Designing a nanobody against a Synechococcus MliC family protein

Our target is an MliC family protein from an unclassified Synechococcus. The site we are looking at is a set of beta strands and their neighboring loops, and the binder is a nanobody of 119 residues. Every structure here is predicted, and every binding outcome is computed from those predictions, with nothing measured.

Here is the target: MAASLKGRIPLTEAAPLRVELREQAHYRCRGGGEVRASYYSLNDDSLAFVRLILPGGSRQTLPNIVSGSGARYSDDASMVWWVKGDGAFAQTRGSDGSWETSLEDCRLKRP

And here is the starting nanobody: EVQLVESGGGVVQPGGSLRLSCAASGSISSIDIVAWYRQAPGKQRELVALIVGRGGAASADSVKGRFTISRVNAKDTVYLQMNSLRPEDTALYYCYMLKPTTDSWPDYWGQGTLVTVSS

Co-folded model of the target and the binder:
Amino acid sequence: MAASLKGRIPLTEAAPLRVELREQAHYRCRGGGEVRASYYSLNDDSLAFVRLILPGGSRQTLPNIVSGSGARYSDDASMVWWVKGDGAFAQTRGSDGSWETSLEDCRLKRP
Amino acid sequence: EVQLVESGGGVVQPGGSLRLSCAASGSISSIDIVAWYRQAPGKQRELVALIVGRGGAASADSVKGRFTISRVNAKDTVYLQMNSLRPEDTALYYCYMLKPTTDSWPDYWGQGTLVTVSS
């Protein structure tokens, strides 16, 4: 059976790819440090990432990577931000190449 | 202030390759996101590829496997390696950088470099 010539025909143009803000969250971690997170994705959901404002004011941007549970964001080199439910934690890479917890028991703050 | 200058565009046959370069006027080591966008005639500008932070890279599905973005901070330069070019890749290609500050995320755009893929 000859399939109809379908197309990836541009008769119905897809929207241009855009980075969209999906959610903002504010966390308080053990020890009192606070994290502000802004979660972004492309409008077709093919890419997601988080922008973080960390305790002390430093900023990080980390792509979403596949994980077995929760949402994991990492550049696989310096930092991991891992979110599950209302909780999150951060790891940073130590000088010996191992991951070390740097923010723990971060809990979503509610209005 | 960061000024961005693209180069490397040109006319190429389908199946060919080009490497685009984006030279920054200052250090890019603190730049949070680097990306390439393109705008074809009569279309809106679209994201092609980006690097997030220190090394997370992604590209649009339409160019995945064919285009590779890279950054070389020591040269203050971002590249787009374009392989297996198709006529639909014809566009003006723009370099883009997003730099964080304490209260905003200012961005910078280059002037664009034209890529034409024609048989």
């Amino acid at each position: 059976m000859a399939a109809s010539l379908k197309g990836r025909i541009p008769l119905t143009e897809a929207a241009p790819l855009r980075v969209e803000l999906r959610e903002q969250a504010h966390y308080r971690c053990r020890g009192g440090g606070e994290v502000r997170a802004s979660y972004y994705s492309l409008n077709d959901d093919s890419l997601a990432f988080v922008r973080l404002i960390l305790p002390g004011g430093s900023r990080q941007t980390l792509p979403n990577i596949v994980s077995g549970s929760g949402a994991r964001y990492s550049d696989d080199a310096s930092m991991v931000w891992w979110v599950k439910g209302d909780g999150a934690f951060a790891q940073t890479r130590g000088s010996d190449g191992s991951w070390e917890t740097s923010l723990e028991d971060c809990r979503l703050k509610r209005p | 202030e960061v000024q961005l200058v693209e180069s490397g565009g040109g006319v190429v046959q389908p199946g060919g390759s080009l490497r685009l370069s984006c030279a920054a006027s200052g250090s890019i080591s603190s730049i949070d996101i680097v990306a390439w966008y393109r705008q074809a005639p009569g279309k809106q500008r679209e994201l092609v590829a980006l690097i997030v932070g220190r090394g997370g890279a992604a590209s649009a599905d339409s160019v995945k496997g064919r285009f590779t973005i890279s950054r070389v901070n020591a040269k203050d330069t971002v590249y787009l390696q374009m392989n297996s070019l198709r006529p639909e890749d014809t566009a003006l290609y723009y370099c883009y950088m997003l730099k964080p500050t304490t209260d905003s995320w200012p961005d910078y755009w280059g002037q664009g470099t034209l890529v034409t893929v024609s048989s």

Numbering is sequential along each chain, with no antibody scheme. At the start, the binder's CDR1 loop meets target Phe49 and Thr61, CDR2 rests on a patch including target Leu47, Phe49 and Pro63, and CDR3 runs beside target Arg51 and Arg59. Each design mutates the running best, and its mutations carry forward only if computed binding goes up.

1. We begin with D103S/W105Y, and computed binding goes down. Binder Trp105 lies against target Arg51 and Arg59, whereas tyrosine, in a shifted pose, meets target Val19, Tyr40 and Arg51. Binder Ser103 also loses a faint contact with target Arg59, so leaving that arginine may be the cost.

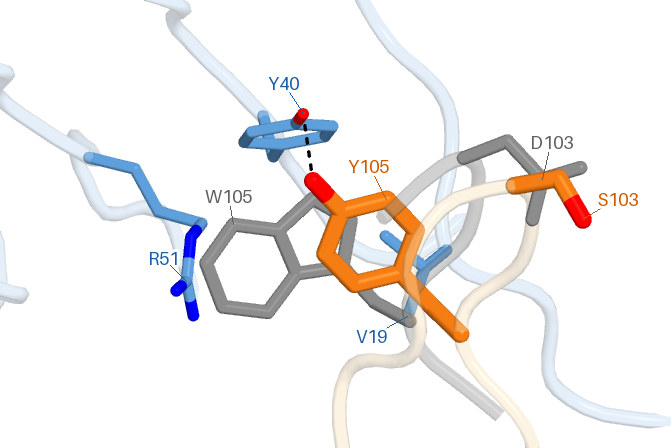
D103S/W105Y with the old binder laid onto the new pose, old side chains gray, new ones orange, and target Val19, Tyr40 and Arg51 blue. In every panel, a dashed line is a polar contact in that particular model; some don't hold up in repeat predictions, and the text doesn't count them.

2. With L98E/D103E, computed binding goes up. Binder Leu98 only grazes target Arg51, but glutamate's negative charge makes a salt bridge with it. Binder Glu103 gains a backbone hydrogen bond to target Arg59, the pose shifts, and binder Lys64 pairs with target Asp44. Either mutation could be responsible, and both enter the running best.

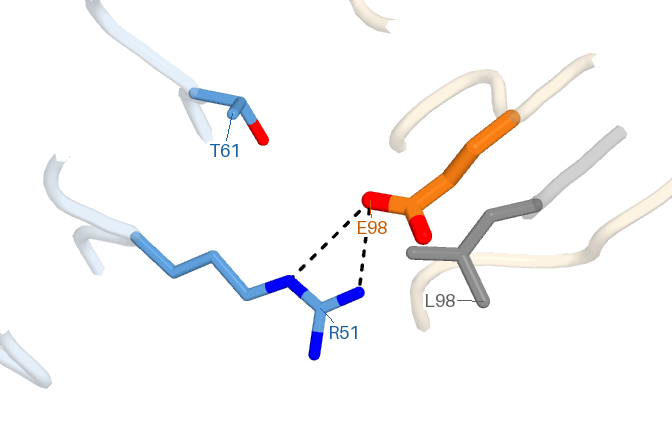
L98E beside target Arg51 and Thr61.

3. Next comes D32L/G53I, which lowers computed binding. Leucine cannot keep binder Asp32's hydrogen bond to the backbone of target Thr61, and binder Ile53, like glycine, hardly reaches target Pro63. Binder Leu50 and Val52 lose hydrophobic contacts, suggesting that the added bulk unsettles CDR2.

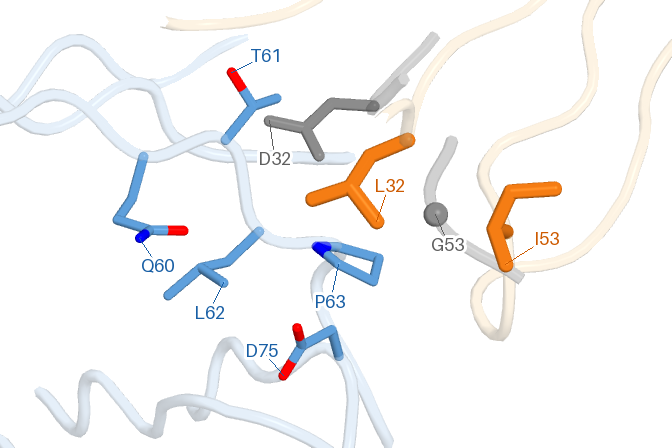
D32L/G53I near target Thr61, Pro63 and Asp75.

4. D32E/A58Y sends computed binding sharply down. Locally, contacts grow: binder Glu32 adds a hydrogen bond to target Thr61, and binder Tyr58 extends from target Leu47 to Leu42 and Ser46. But binder Lys64 loses its salt bridge with target Asp44, perhaps because the ring crowds that region.

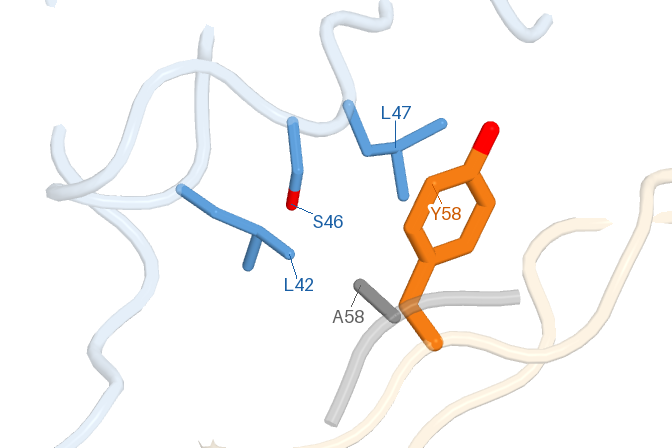
A58Y with target Leu42, Ser46 and Leu47.

5. P100I leaves computed binding about level. Isoleucine keeps proline's contact with target Arg59 and adds Gln60. Elsewhere, binder Asp32 trades its backbone bond with target Thr61 for a salt bridge with Arg51, and binder Trp105 leaves target Leu52. The gains and losses seem to cancel.

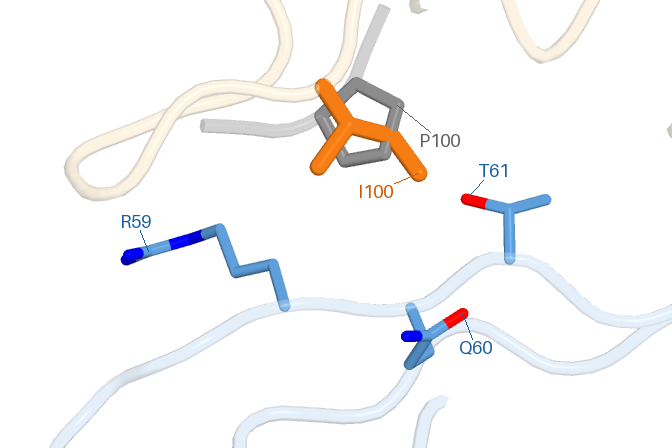
P100I alongside target Arg59, Gln60 and Thr61.

6. After T102N, computed binding holds steady. Both residues make a backbone hydrogen bond to target Arg59, and such a bond can plausibly survive an exchange of small polar side chains.

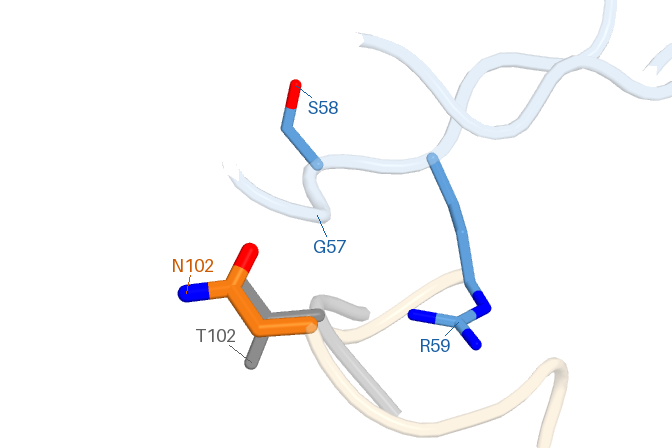
T102N next to target Gly57, Ser58 and Arg59.

7. Computed binding hardly moves with G53A. Alanine's methyl group settles against target Pro63, which glycine only brushes, but this apparently adds too little to matter.

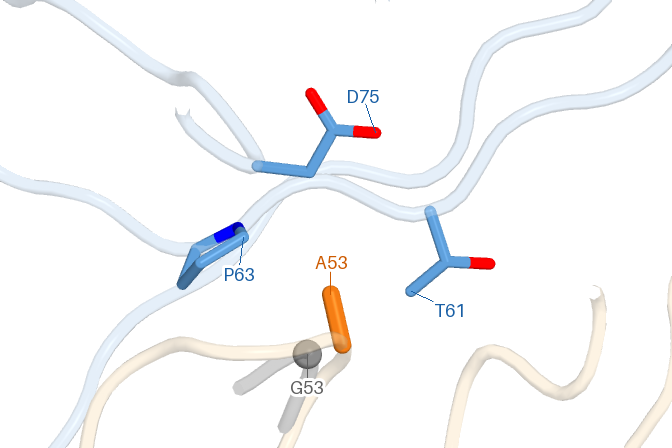
G53A near target Thr61, Pro63 and Asp75.

8. Now take E98N/S104A: computed binding stays about the same. Binder Asn98 replaces the salt bridge to target Arg51 with a hydrogen bond, while binder residue 104 stays at the fringe of target Arg59. In this setting, a neutral polar partner for Arg51 seems sufficient.

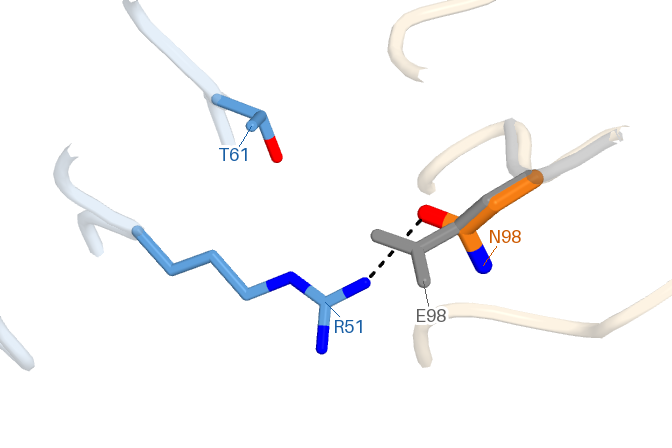
E98N with target Arg51 and Thr61.

9. D32K/V52I makes no clear difference to computed binding. Binder Lys32 gives up the backbone bond with target Thr61 for a hydrogen bond to Gln60 and a salt bridge with Asp75, and binder Glu98 now bonds to target Thr61. Binder Ile52 covers target Leu47, Phe49 and Pro63 as valine does. It looks like an even exchange.

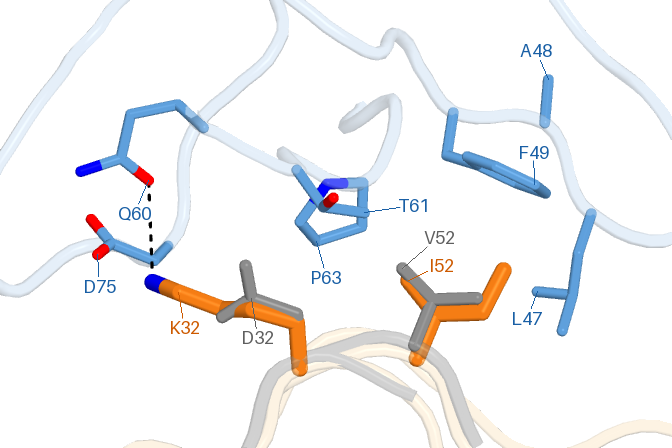
D32K/V52I among target Leu47, Phe49, Gln60, Thr61, Pro63 and Asp75.

10. With D32S alone, computed binding goes up. Serine still touches target Thr61 but drops the bond to its backbone, while binder Glu98 gains a hydrogen bond to that threonine. This bond also appears in designs 3 and 9 without a net gain, so serine's small, neutral side chain probably matters too. Ser32 joins the running best.

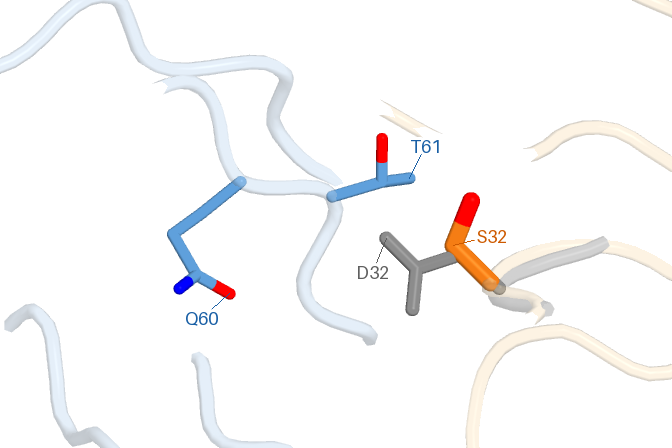
D32S beside target Gln60 and Thr61.

11. For S32N/E98L, computed binding falls steeply. Binder Asn32 adds hydrogen bonds to target Thr61, but binder Leu98 can bond to neither that residue nor target Arg51. Binder Trp105 also loses its contact with target Ile53 and its bond to Thr61. Removing the glutamate is the likelier cause, though the pair cannot prove it.

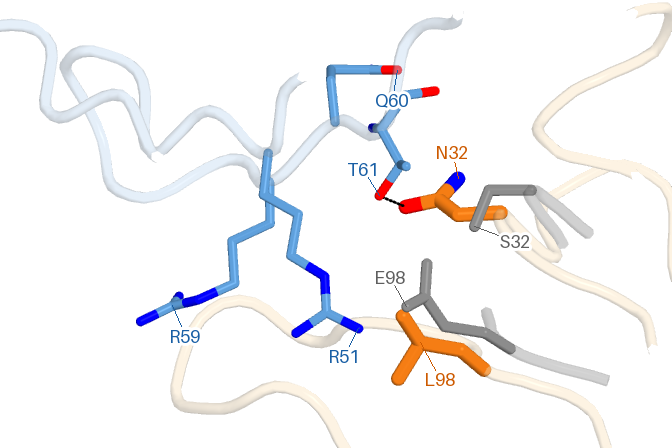
S32N/E98L with target Arg51, Arg59, Gln60 and Thr61.

12. R54K keeps computed binding roughly where it is. Binder Arg54 only skims the target loop from Asp75 to Ala77, and lysine, equally positive, skims Asp75. There is seemingly little here to lose.

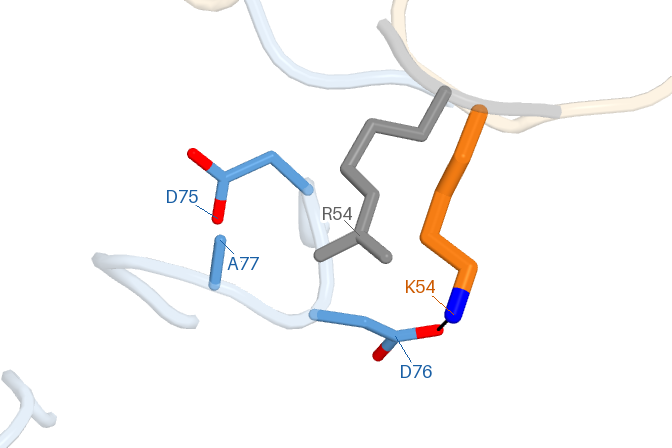
R54K near target Asp75, Asp76 and Ala77.

13. Computed binding goes down with E98S/S104D. Binder Ser98 hydrogen-bonds to target Arg51 but loses the salt bridge and the bond to Thr61, and binder residue 104 remains marginal. Design 8 has no such Thr61 bond to lose, which may explain why replacing glutamate is tolerated there.

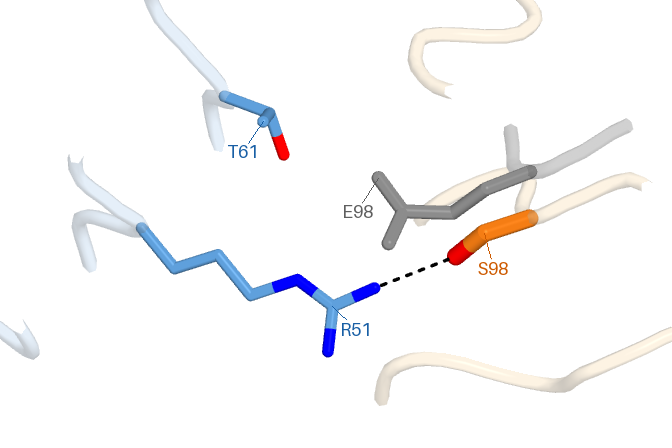
E98S beside target Arg51 and Thr61.

14. V52Y/S104E brings a large drop in computed binding. The prediction cannot place this nanobody reliably, so we have no new contacts to read. Binder Val52 nestles among target Leu47, Phe49 and Pro63, where tyrosine may be too big, although Glu104 in the binder could contribute.

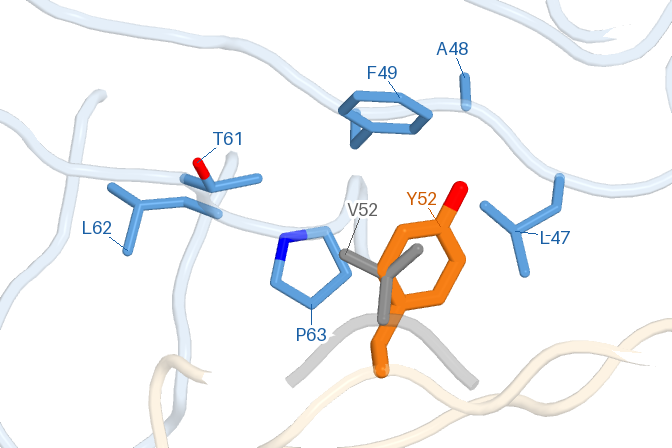
V52Y laid onto the earlier design's pose, with target Leu47, Phe49 and Pro63.

15. With R54Y/S59G, computed binding is essentially unchanged. Before and after, binder residue 54 scarcely reaches target Asp75, and binder residue 59 scarcely reaches target Leu17 and Asp44. Both positions appear peripheral.

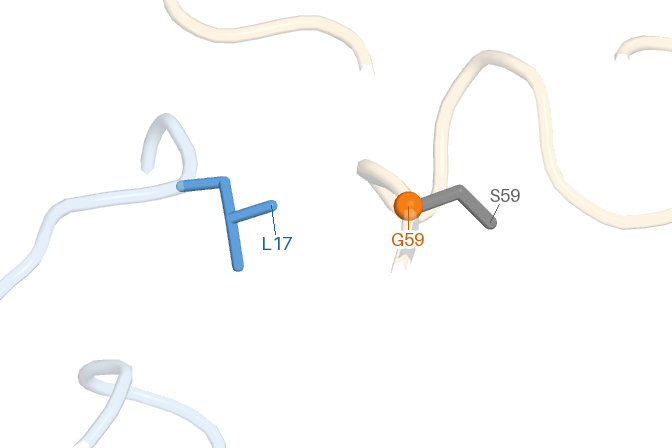
S59G near target Leu17.

16. G56S/T102Q takes computed binding up. Binder Gly56 only brushes target Leu47, whereas serine rests on target Pro63. Binder Gln102 keeps the backbone bond to target Arg59 and, being longer, also lies against Ser58 and hydrogen-bonds to its backbone. Either addition may help, and the running best takes both.

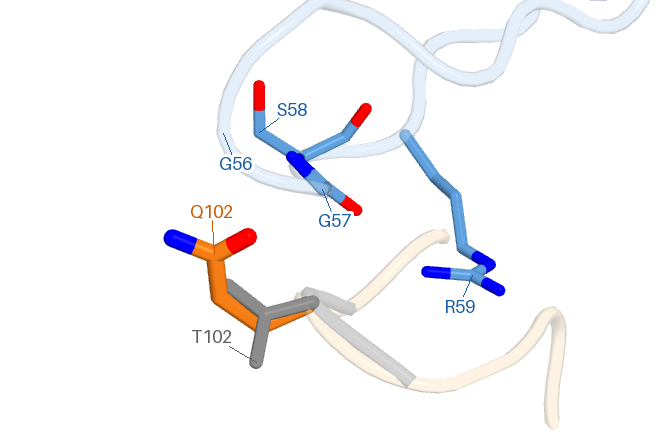
T102Q alongside target Gly57, Ser58 and Arg59.

17. Under E98Q/Q102T, computed binding goes down. Binder Gln98 has glutamate's shape without its charge, and it hydrogen-bonds to target Arg51 but no longer to Thr61. Binder Thr102 gives up target Ser58, and binder Trp105 loses target Ile53 and its bond to Thr61. Both mutations may share the cost.

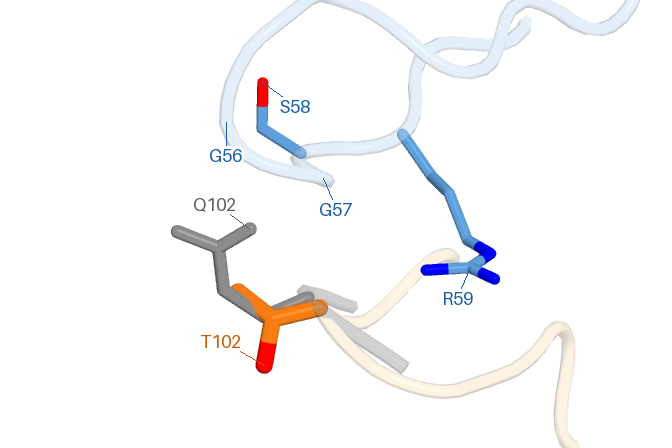
Q102T alongside target Gly57, Ser58 and Arg59.

18. S104Y/W105D drives computed binding far down. Binder Trp105 spreads across target Arg51, Leu52, Ile53 and Arg59 and hydrogen-bonds to Thr61, while neither new residue holds a lasting contact. Binder Pro100 and Gln102 lose contacts too. Even near arginines, a negative charge seems a poor substitute for that broad ring.

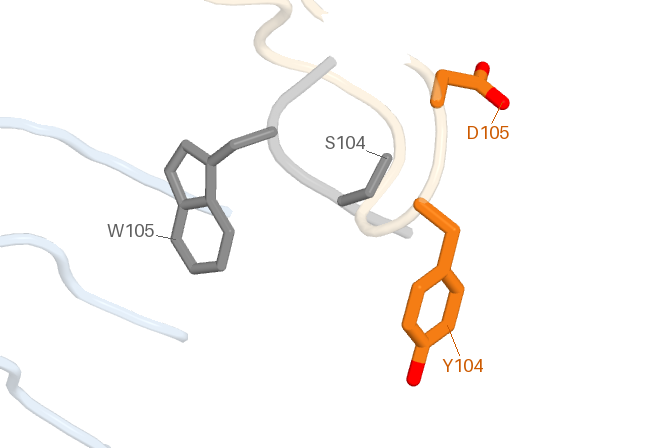
S104Y/W105D with the old binder laid onto the new pose and no target residue near enough to draw.

The overall best is design 16, which carries D32S/G56S/L98E/T102Q/D103E. Its computed binding is far above that of the start, and its interface is confidently predicted.

Here is its sequence: EVQLVESGGGVVQPGGSLRLSCAASGSISSISIVAWYRQAPGKQRELVALIVGRGSAASADSVKGRFTISRVNAKDTVYLQMNSLRPEDTALYYCYMEKPTQESWPDYWGQGTLVTVSS

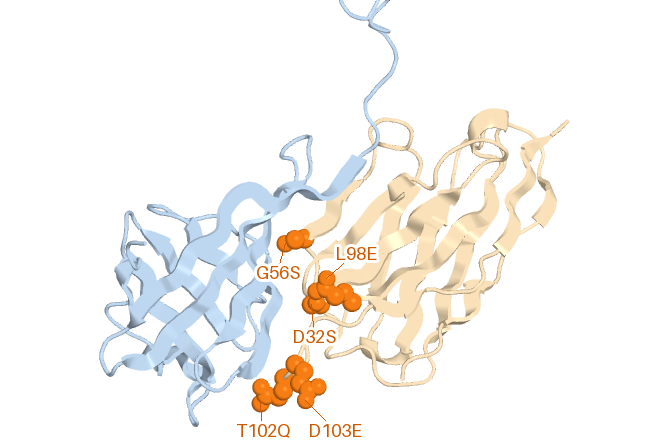
The whole final complex, with the target pale blue, the binder pale orange, and side chains that differ from the start as orange spheres.

So what does this target want? In CDR3, the predictions favor glutamate at binder position 98, linking target Arg51 and Thr61, and tryptophan at 105, lying against target Arg51 and Arg59. They favor backbone bonds to target Arg59 from binder positions 102 and 103, with glutamine at 102 also reaching target Ser58. That glutamine shares its credit with binder Ser56, as binder Glu103 does with Glu98.

In CDR1 and CDR2, they favor a small, neutral serine at binder position 32, and they retain compact hydrophobic side chains at 33, 50, 52 and 58 over target Leu42, Leu47, Phe49 and Pro63. From the framework, binder Lys64 supplies a positive partner for target Asp44.

What they disfavor comes from paired mutations, so hold it more loosely: leucine at binder position 98, losing that position's bond to target Thr61, replacing binder Trp105, and adding bulk such as tyrosine at 52 or 58 or isoleucine at 53. Across these predictions, a new contact is worth little if making it disturbs the rest of the interface.